The target is a MoaD/ThiS family protein from Candidatus Thorarchaeota, a member of a group of small, ubiquitin-like sulfur carriers. The site is a largely hydrophobic face of its beta sheet, bordered by loops bearing charged and polar residues.

Target sequence: MRVTLLFRGPLAKKFKEGIIEVELDNNANLLDLLSIVIEREGNVRDVWSSPEMIDRDALILCNGIDIGLSRGLDTKMTEGDVIMVLPLIHGG

The starting binder is a nanobody: EVQLVESGGGVVQPGGSLRLSCAASGFTIEDDDLSWVRQAPGKGPEWVSWILVEGGRRFYADSVKGRFTISRDNSKNTLYLQMNSLRPEDTALYYCARDDDIALLFGGGYSSQGTLVTVSS

This is the structural model for those sequences.
Amino acid sequence: MRVTLLFRGPLAKKFKEGIIEVELDNNANLLDLLSIVIEREGNVRDVWSSPEMIDRDALILCNGIDIGLSRGLDTKMTEGDVIMVLPLIHGG
Amino acid sequence: EVQLVESGGGVVQPGGSLRLSCAASGFTIEDDDLSWVRQAPGKGPEWVSWILVEGGRRFYADSVKGRFTISRDNSKNTLYLQMNSLRPEDTALYYCARDDDIALLFGGGYSSQGTLVTVSS
């Protein structure tokens, strides 16, 4: 299945407007998605070495809804999901 | 000063349509990524749609795909949300925001009135 990950804030300025499309296995969850992205994207890995660090430091929305209102990092991915990562600490 | 002012909300029956407007001042809307976020009574905020710089890519939450369309008119410095096939669950206070302000909406610190949409028979 294919999902879209959107890193907002400083990462949006560093690569591909912060947009990453990822092909996942049909049983993948958010933890799997973020692990793949950390492995693939040095710009992301430079800031966060694990999915748990991302969840600690950022608001993560799955199709517009805070993952804390569902199963957090265990949230199952489905075809066409849009995942937004919004850093909680930013300038301005 | 940067401001976004929402309008166009109202009461509509299920299956109806509304067009929301978000008038921007203090910045040029084509320079920022912009979003619509909604909050139903008693619920947390829900990101609905956003449009990226240059009028390029547009994204929608699954709950509104195929029914809502985000757009902007740069000559009027205004963001729009066309809402069709409205359902009772679309009842909410609707806000527009720049990317930098979305986290404030989810954290409760965003200072906007929004525009109220009520879908009821």

Numbering runs sequentially along each chain, without an antibody scheme. All structures and outcomes here are computed, not measured.

At the start, binder W47, W50 and F59 together cover target T4, L6, V82 and M84, while binder I102 and F106 reach target L86, L59 and L61. Binder D33 and D99 both form salt bridges with target R8. Each design is made from the best so far, which we call the reference.

## Design 1: position 57

In the variant with R to K at position 57, the binder's predicted hold on the target is about unchanged. Arginine pairs with target E21, whereas lysine pairs with target E17, apparently an even trade. The reference keeps arginine.

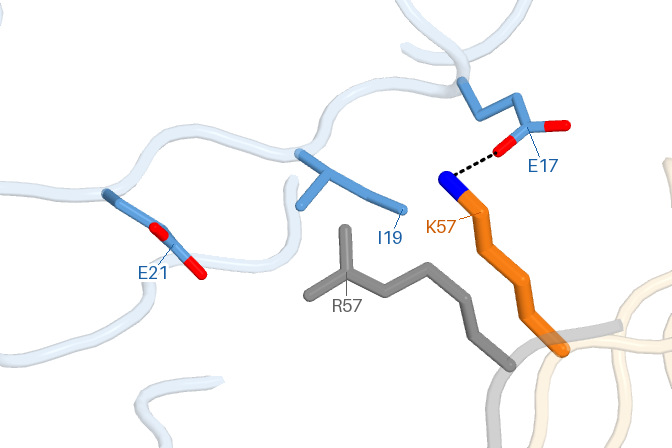
R to K at position 57 near target E17, I19 and E21, with the old side chain gray, the new one orange and target residues blue. Each close-up shows one of several predicted models, with close polar atoms joined by dashes; the text follows the consensus of the predictions, so the two can differ.

## Design 2: positions 28, 33 and 103

This design combines T to A at position 28, D to Y at 33 and A to L at 103; predicted binding is enhanced. Position 28 stays off the target, and binder Y33 rests against target R8 in place of a salt bridge. Binder L103 reaches target L59, L86 and L88, where alanine makes no lasting contact. Covering those leucines plausibly helps, though no change is isolated. All three enter the reference.

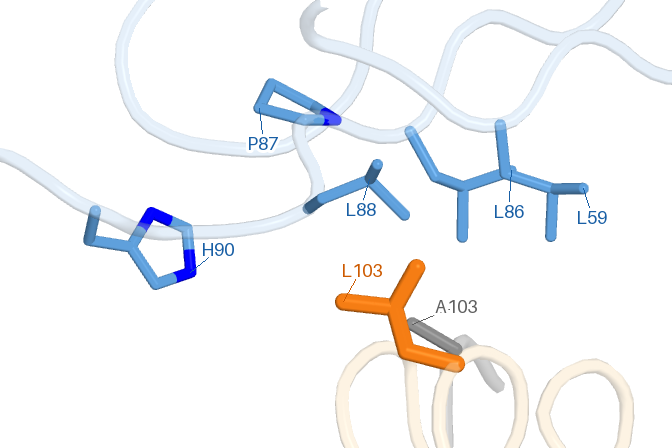
A to L at position 103, beside target L59, L86 and L88.

## Design 3: position 103

With L to V at position 103, the modelled association seems to hold. Valine keeps target L86 and L88 and exchanges L59 for I89, suggesting some latitude in aliphatic shape. Leucine stays.

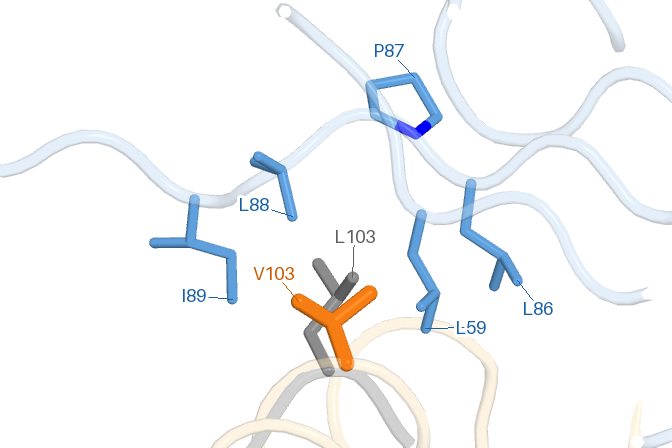
L to V at position 103, with target L59, L86, L88 and I89.

## Design 4: position 106

With F to Y at position 106, the predicted hold is weaker. Phenylalanine lies against target L59, L61 and D66. Tyrosine keeps both leucines and hydrogen-bonds to the target G64 backbone, but binder F59 loses target L6. Accommodating the hydroxyl may cost more than its bond returns.

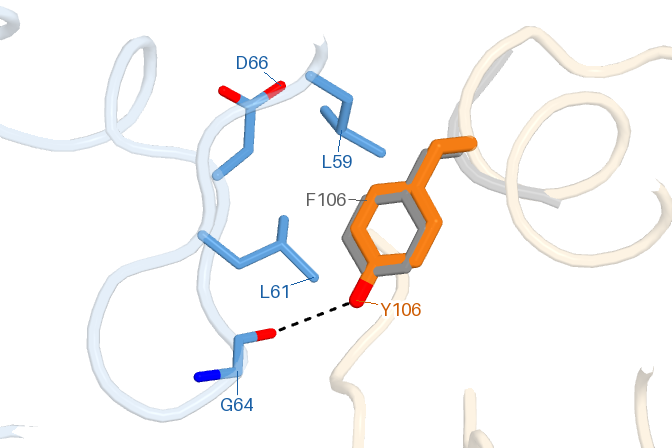
F to Y at position 106, with target L59, L61, G64 and D66.

## Design 5: position 99

Changing D to Q at position 99 greatly diminishes predicted binding. Aspartate sits against target R8 in a salt bridge, which neutral glutamine cannot form. The variant has no reliable pose, so blaming the lost charge is an inference.

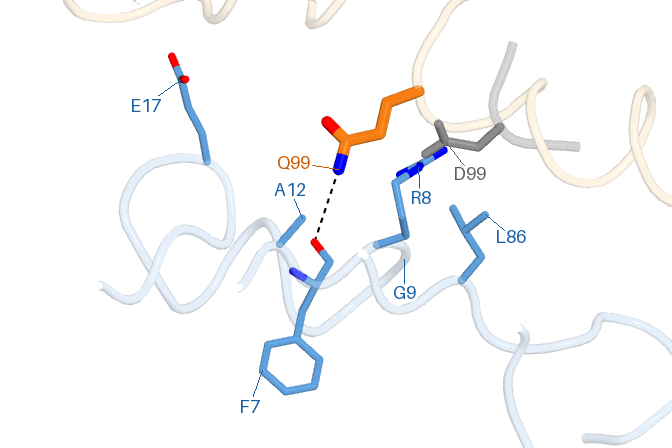
D to Q at position 99, near target R8, G9 and L86.

## Design 6: position 99

With D to W at position 99, the modelled association seems to deteriorate sharply. Again no dependable pose emerges. Aromatic bulk appears to be no substitute for a carboxylate beside target R8.

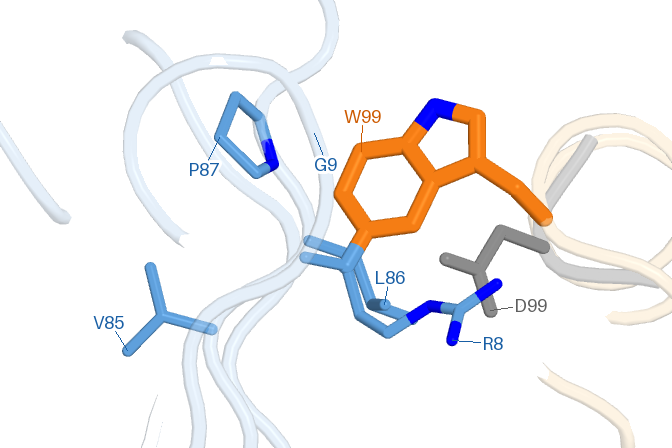
D to W at position 99, near target R8, L86 and P87.

## Design 7: position 106

In the variant with F to I at position 106, the predicted hold is weaker. The binder cannot be placed with confidence, but branched isoleucine may cover target L59 and L61 less well than a flat ring.

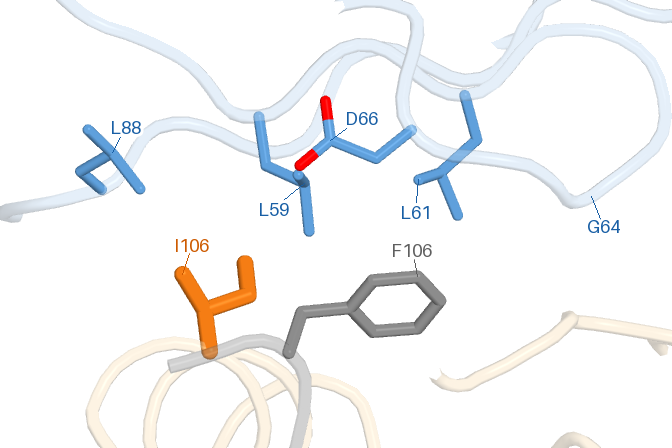
F to I at position 106, laid onto the reference pose beside target L59 and L61.

## Design 8: position 106

The change is F to L at position 106; computed binding is diminished. This pose is also uncertain, although the result suggests that hydrophobicity alone cannot replace the ring against the target leucines.

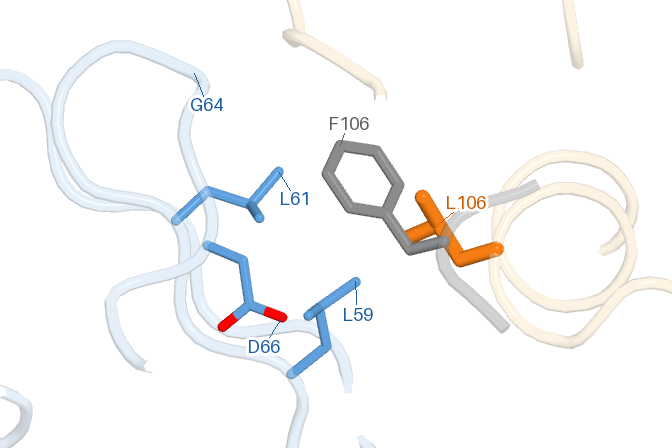
F to L at position 106, overlaid on the reference pose near target L59 and L61.

## Design 9: positions 33, 52 and 103

With Y to K at position 33, L to F at 52 and L to I at 103, the modelled association seems to deteriorate. Lysine puts a positive charge beside target R8, where tyrosine packs. Position 52 shifts from target I19 to E17, while isoleucine keeps the same target leucines. Repulsion is a reasonable suspect, but binder W50 also loses target M84, and the effects cannot be separated.

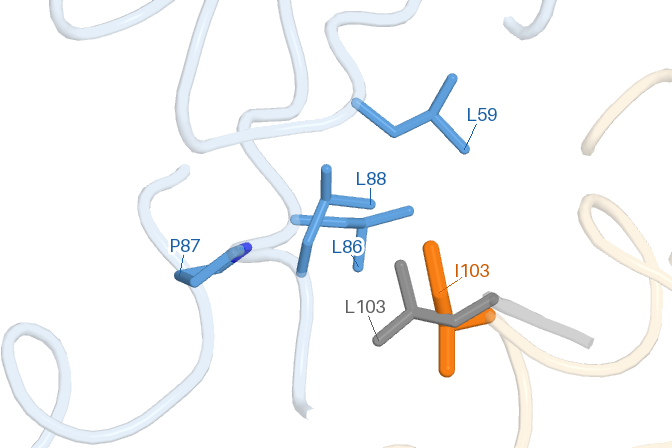
L to I at position 103, with target L59, L86 and L88.

## Design 10: position 106

For F to H at position 106, the expected hold is weaker. There is no trustworthy pose to inspect; a smaller, more polar ring presumably suits target L59 and L61 poorly.

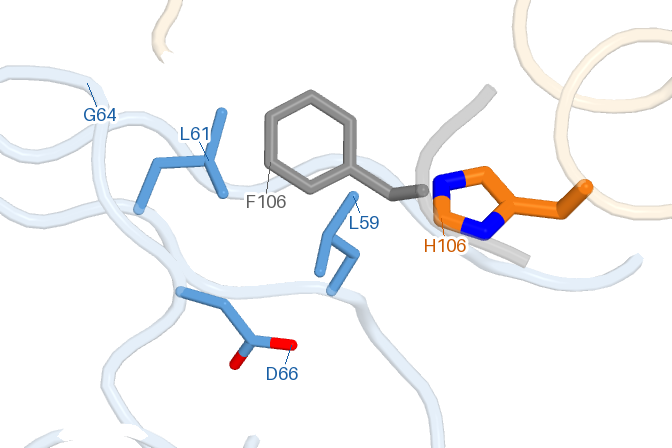
F to H at position 106, placed on the reference pose by target L59 and L61.

## Design 11: position 54

Changing E to D at position 54 greatly enhances predicted binding. Glutamate lies close to target E17, acid against acid, whereas the shorter aspartate makes no persistent contact and probably eases the repulsion. Packing shifts too: binder Y33 gains target E17, binder E46 gains target I65, and binder W50 takes over target I19 from binder L52. This becomes the reference.

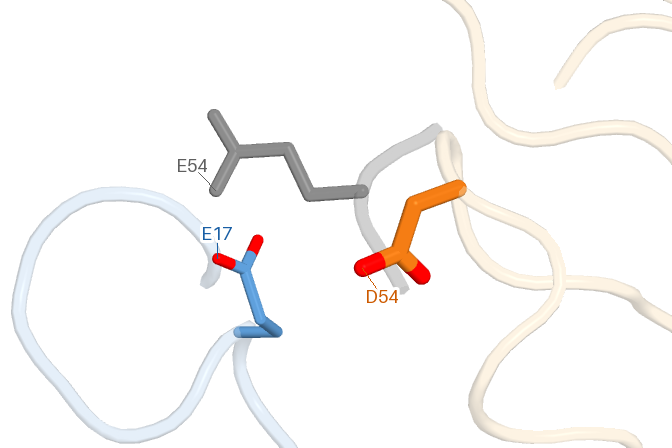
E to D at position 54, with target E17.

## Design 12: position 106

With F to M at position 106, the modelled association seems to deteriorate markedly. Methionine still touches target L59 and L61, so its own contacts do not explain the drop. Packing elsewhere on target N63, G64 and I89 is lost, hinting that the rigid ring helps seat the binder.

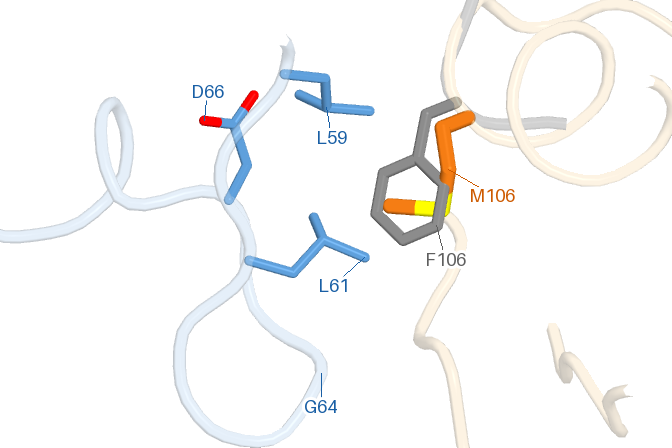
F to M at position 106, beside target L59 and L61.

## Design 13: position 57

In the variant with R to V at position 57, the predicted hold is weaker. Arginine lies along target I19 and pairs with target E21. Valine does neither, probably lacking the reach and charge that arginine and lysine share.

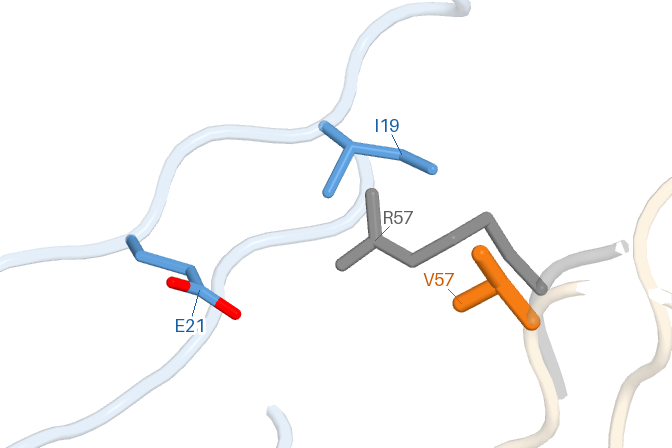
R to V at position 57, with target I19 and E21.

## Design 14: position 52

The change is L to S at position 52; computed binding is greatly enhanced. Leucine presses against target E17, which serine only grazes. A small polar residue may suit this charged neighbour better than hydrophobic bulk. Binder R57 loses its salt bridge to target E21, so that pair looks dispensable. Serine joins the reference.

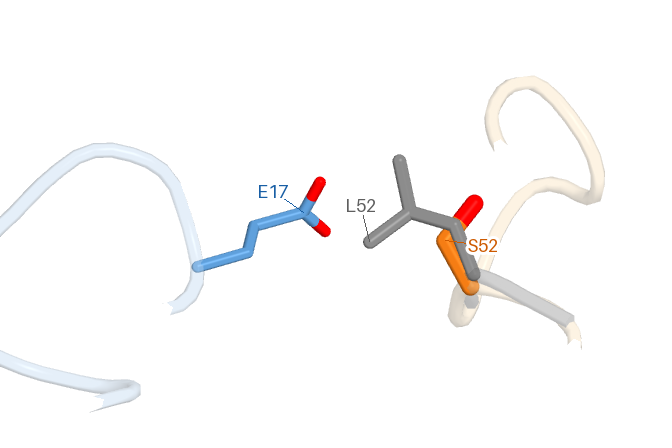
L to S at position 52, beside target E17.

## Design 15: position 59

With F to L at position 59, the modelled association seems to deteriorate. Phenylalanine spans target T4, L6, I19 and V82, while leucine reaches only T4 and L6. Reduced coverage of the sheet is the likely cost.

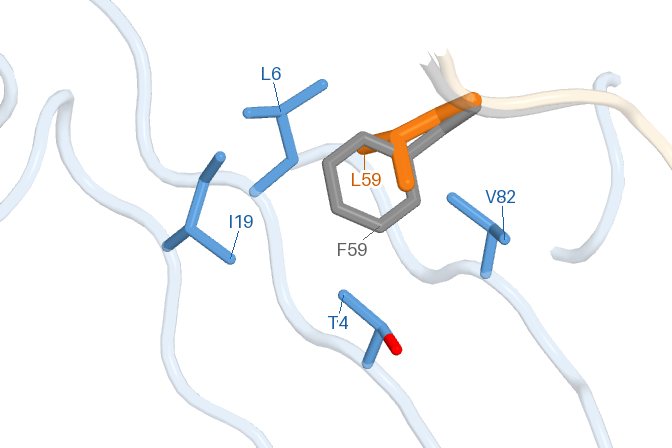
F to L at position 59, over target T4, L6, I19 and V82.

## Design 16: position 59

For F to Y at position 59, the predicted hold is essentially unchanged. Tyrosine covers the same target residues, suggesting that the ring matters and the hydroxyl is tolerated. The reference keeps phenylalanine.

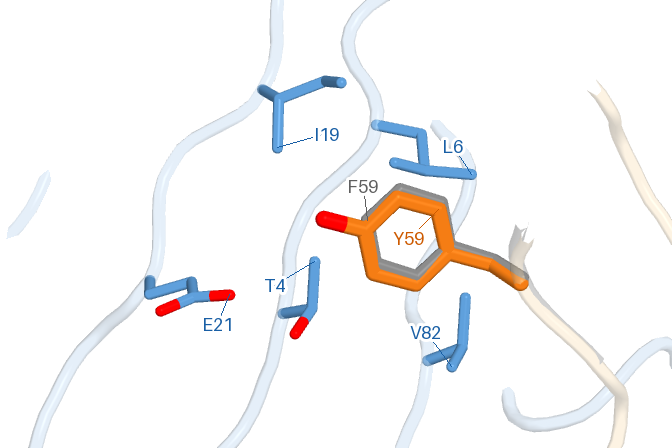
F to Y at position 59, over target T4, L6, I19 and V82.

## Design 17: positions 33, 50 and 59

This design combines Y to N at position 33, W to I at 50 and F to Y at 59; predicted binding is greatly diminished. Asparagine gives up tyrosine's hydrogen bond to target E17. Tryptophan spans target L6, R8, I19 and M84, but isoleucine retains only M84. Binder Y59 loses target V82, yet is tolerated alone, so suspicion falls mainly on the other two changes.

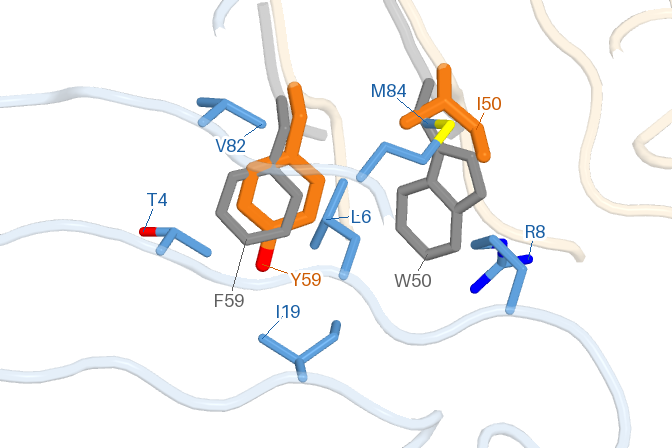
F to Y at position 59 and W to I at 50, with target L6, R8, I19, V82 and M84.

## Design 18: positions 33, 102 and 103

With Y to E at position 33, I to V at 102 and L to F at 103, the modelled association seems to deteriorate. Glutamate trades the hydrogen bond to target E17 for a salt bridge with target R8. Valine loses target M84, and phenylalanine leaves target L86, only brushing L59 and L88. The lost packing may outweigh the new charge pair.

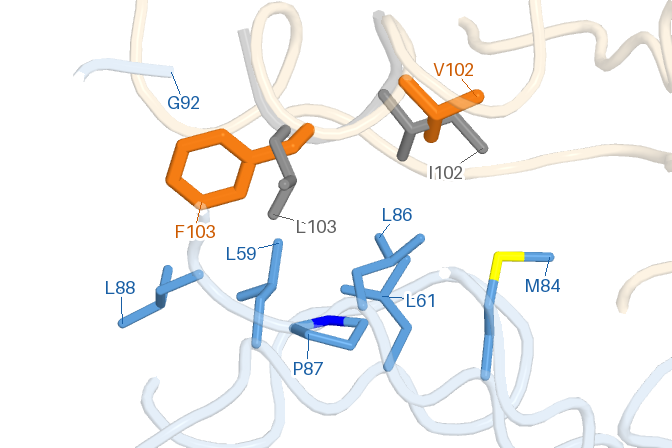
L to F at position 103 and I to V at 102, with target L59, M84, L86 and L88.

## Design 19: positions 33, 99 and 100

In the variant with Y to F at position 33, D to Y at 99 and D to G at 100, the predicted hold is much weaker. Binder F33 moves from target E17 to R8 and M84, and position 100 stays out of contact. Binder Y99 packs broadly and hydrogen-bonds to the target P87 backbone, but forfeits the salt bridge to target R8. That loss fits the other results at 99, though binder D54 also approaches target E17, and no single cause is isolated.

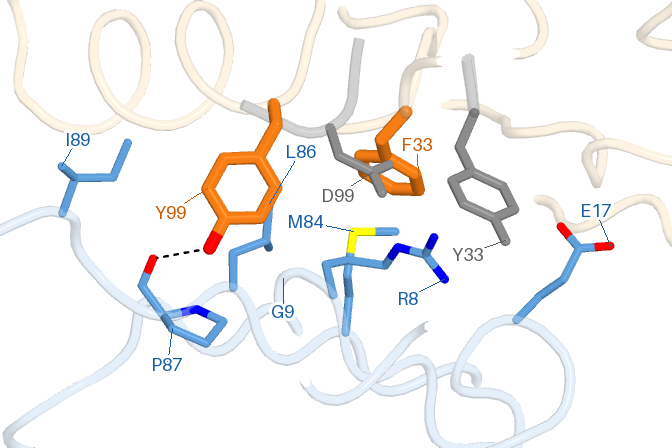
D to Y at position 99 and Y to F at 33, with target R8, E17, M84 and P87.

## What this target wants

The best overall is design 14, with a confidently modelled interface and far better predicted binding than the start. It carries T to A at position 28, D to Y at 33, L to S at 52, E to D at 54 and A to L at 103.

Final sequence: EVQLVESGGGVVQPGGSLRLSCAASGFAIEDDYLSWVRQAPGKGPEWVSWISVDGGRRFYADSVKGRFTISRDNSKNTLYLQMNSLRPEDTALYYCARDDDILLLFGGGYSSQGTLVTVSS

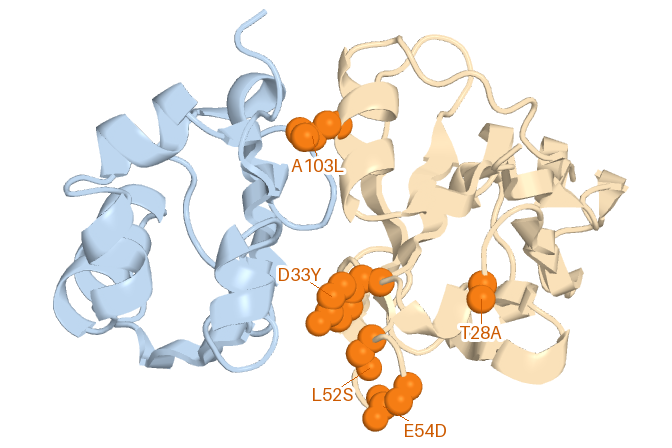
The final complex, target pale blue and binder pale orange, with side chains that differ from the start as orange spheres.

The predictions favor broad aromatic cover of the target's sheet, from binder W50 and either F or Y at 59. Binder W47, never varied, adds packing and a backbone hydrogen bond to target G64. Around target L59, L61 and L86, they favor binder L or V at 103 alongside I102, and specifically phenylalanine at 106, which outperforms every replacement tried. Support for binder W50, I102 and Y33 comes only from combined changes.

At the rim, they favor aspartate at 99 against target R8, a long basic side chain at 57, and short residues at 52 and 54 near target E17. They argue against crowding that glutamate with an acid or a bulky hydrophobe, shrinking the rings on the sheet, or giving up the charge at 99, even for extra contacts.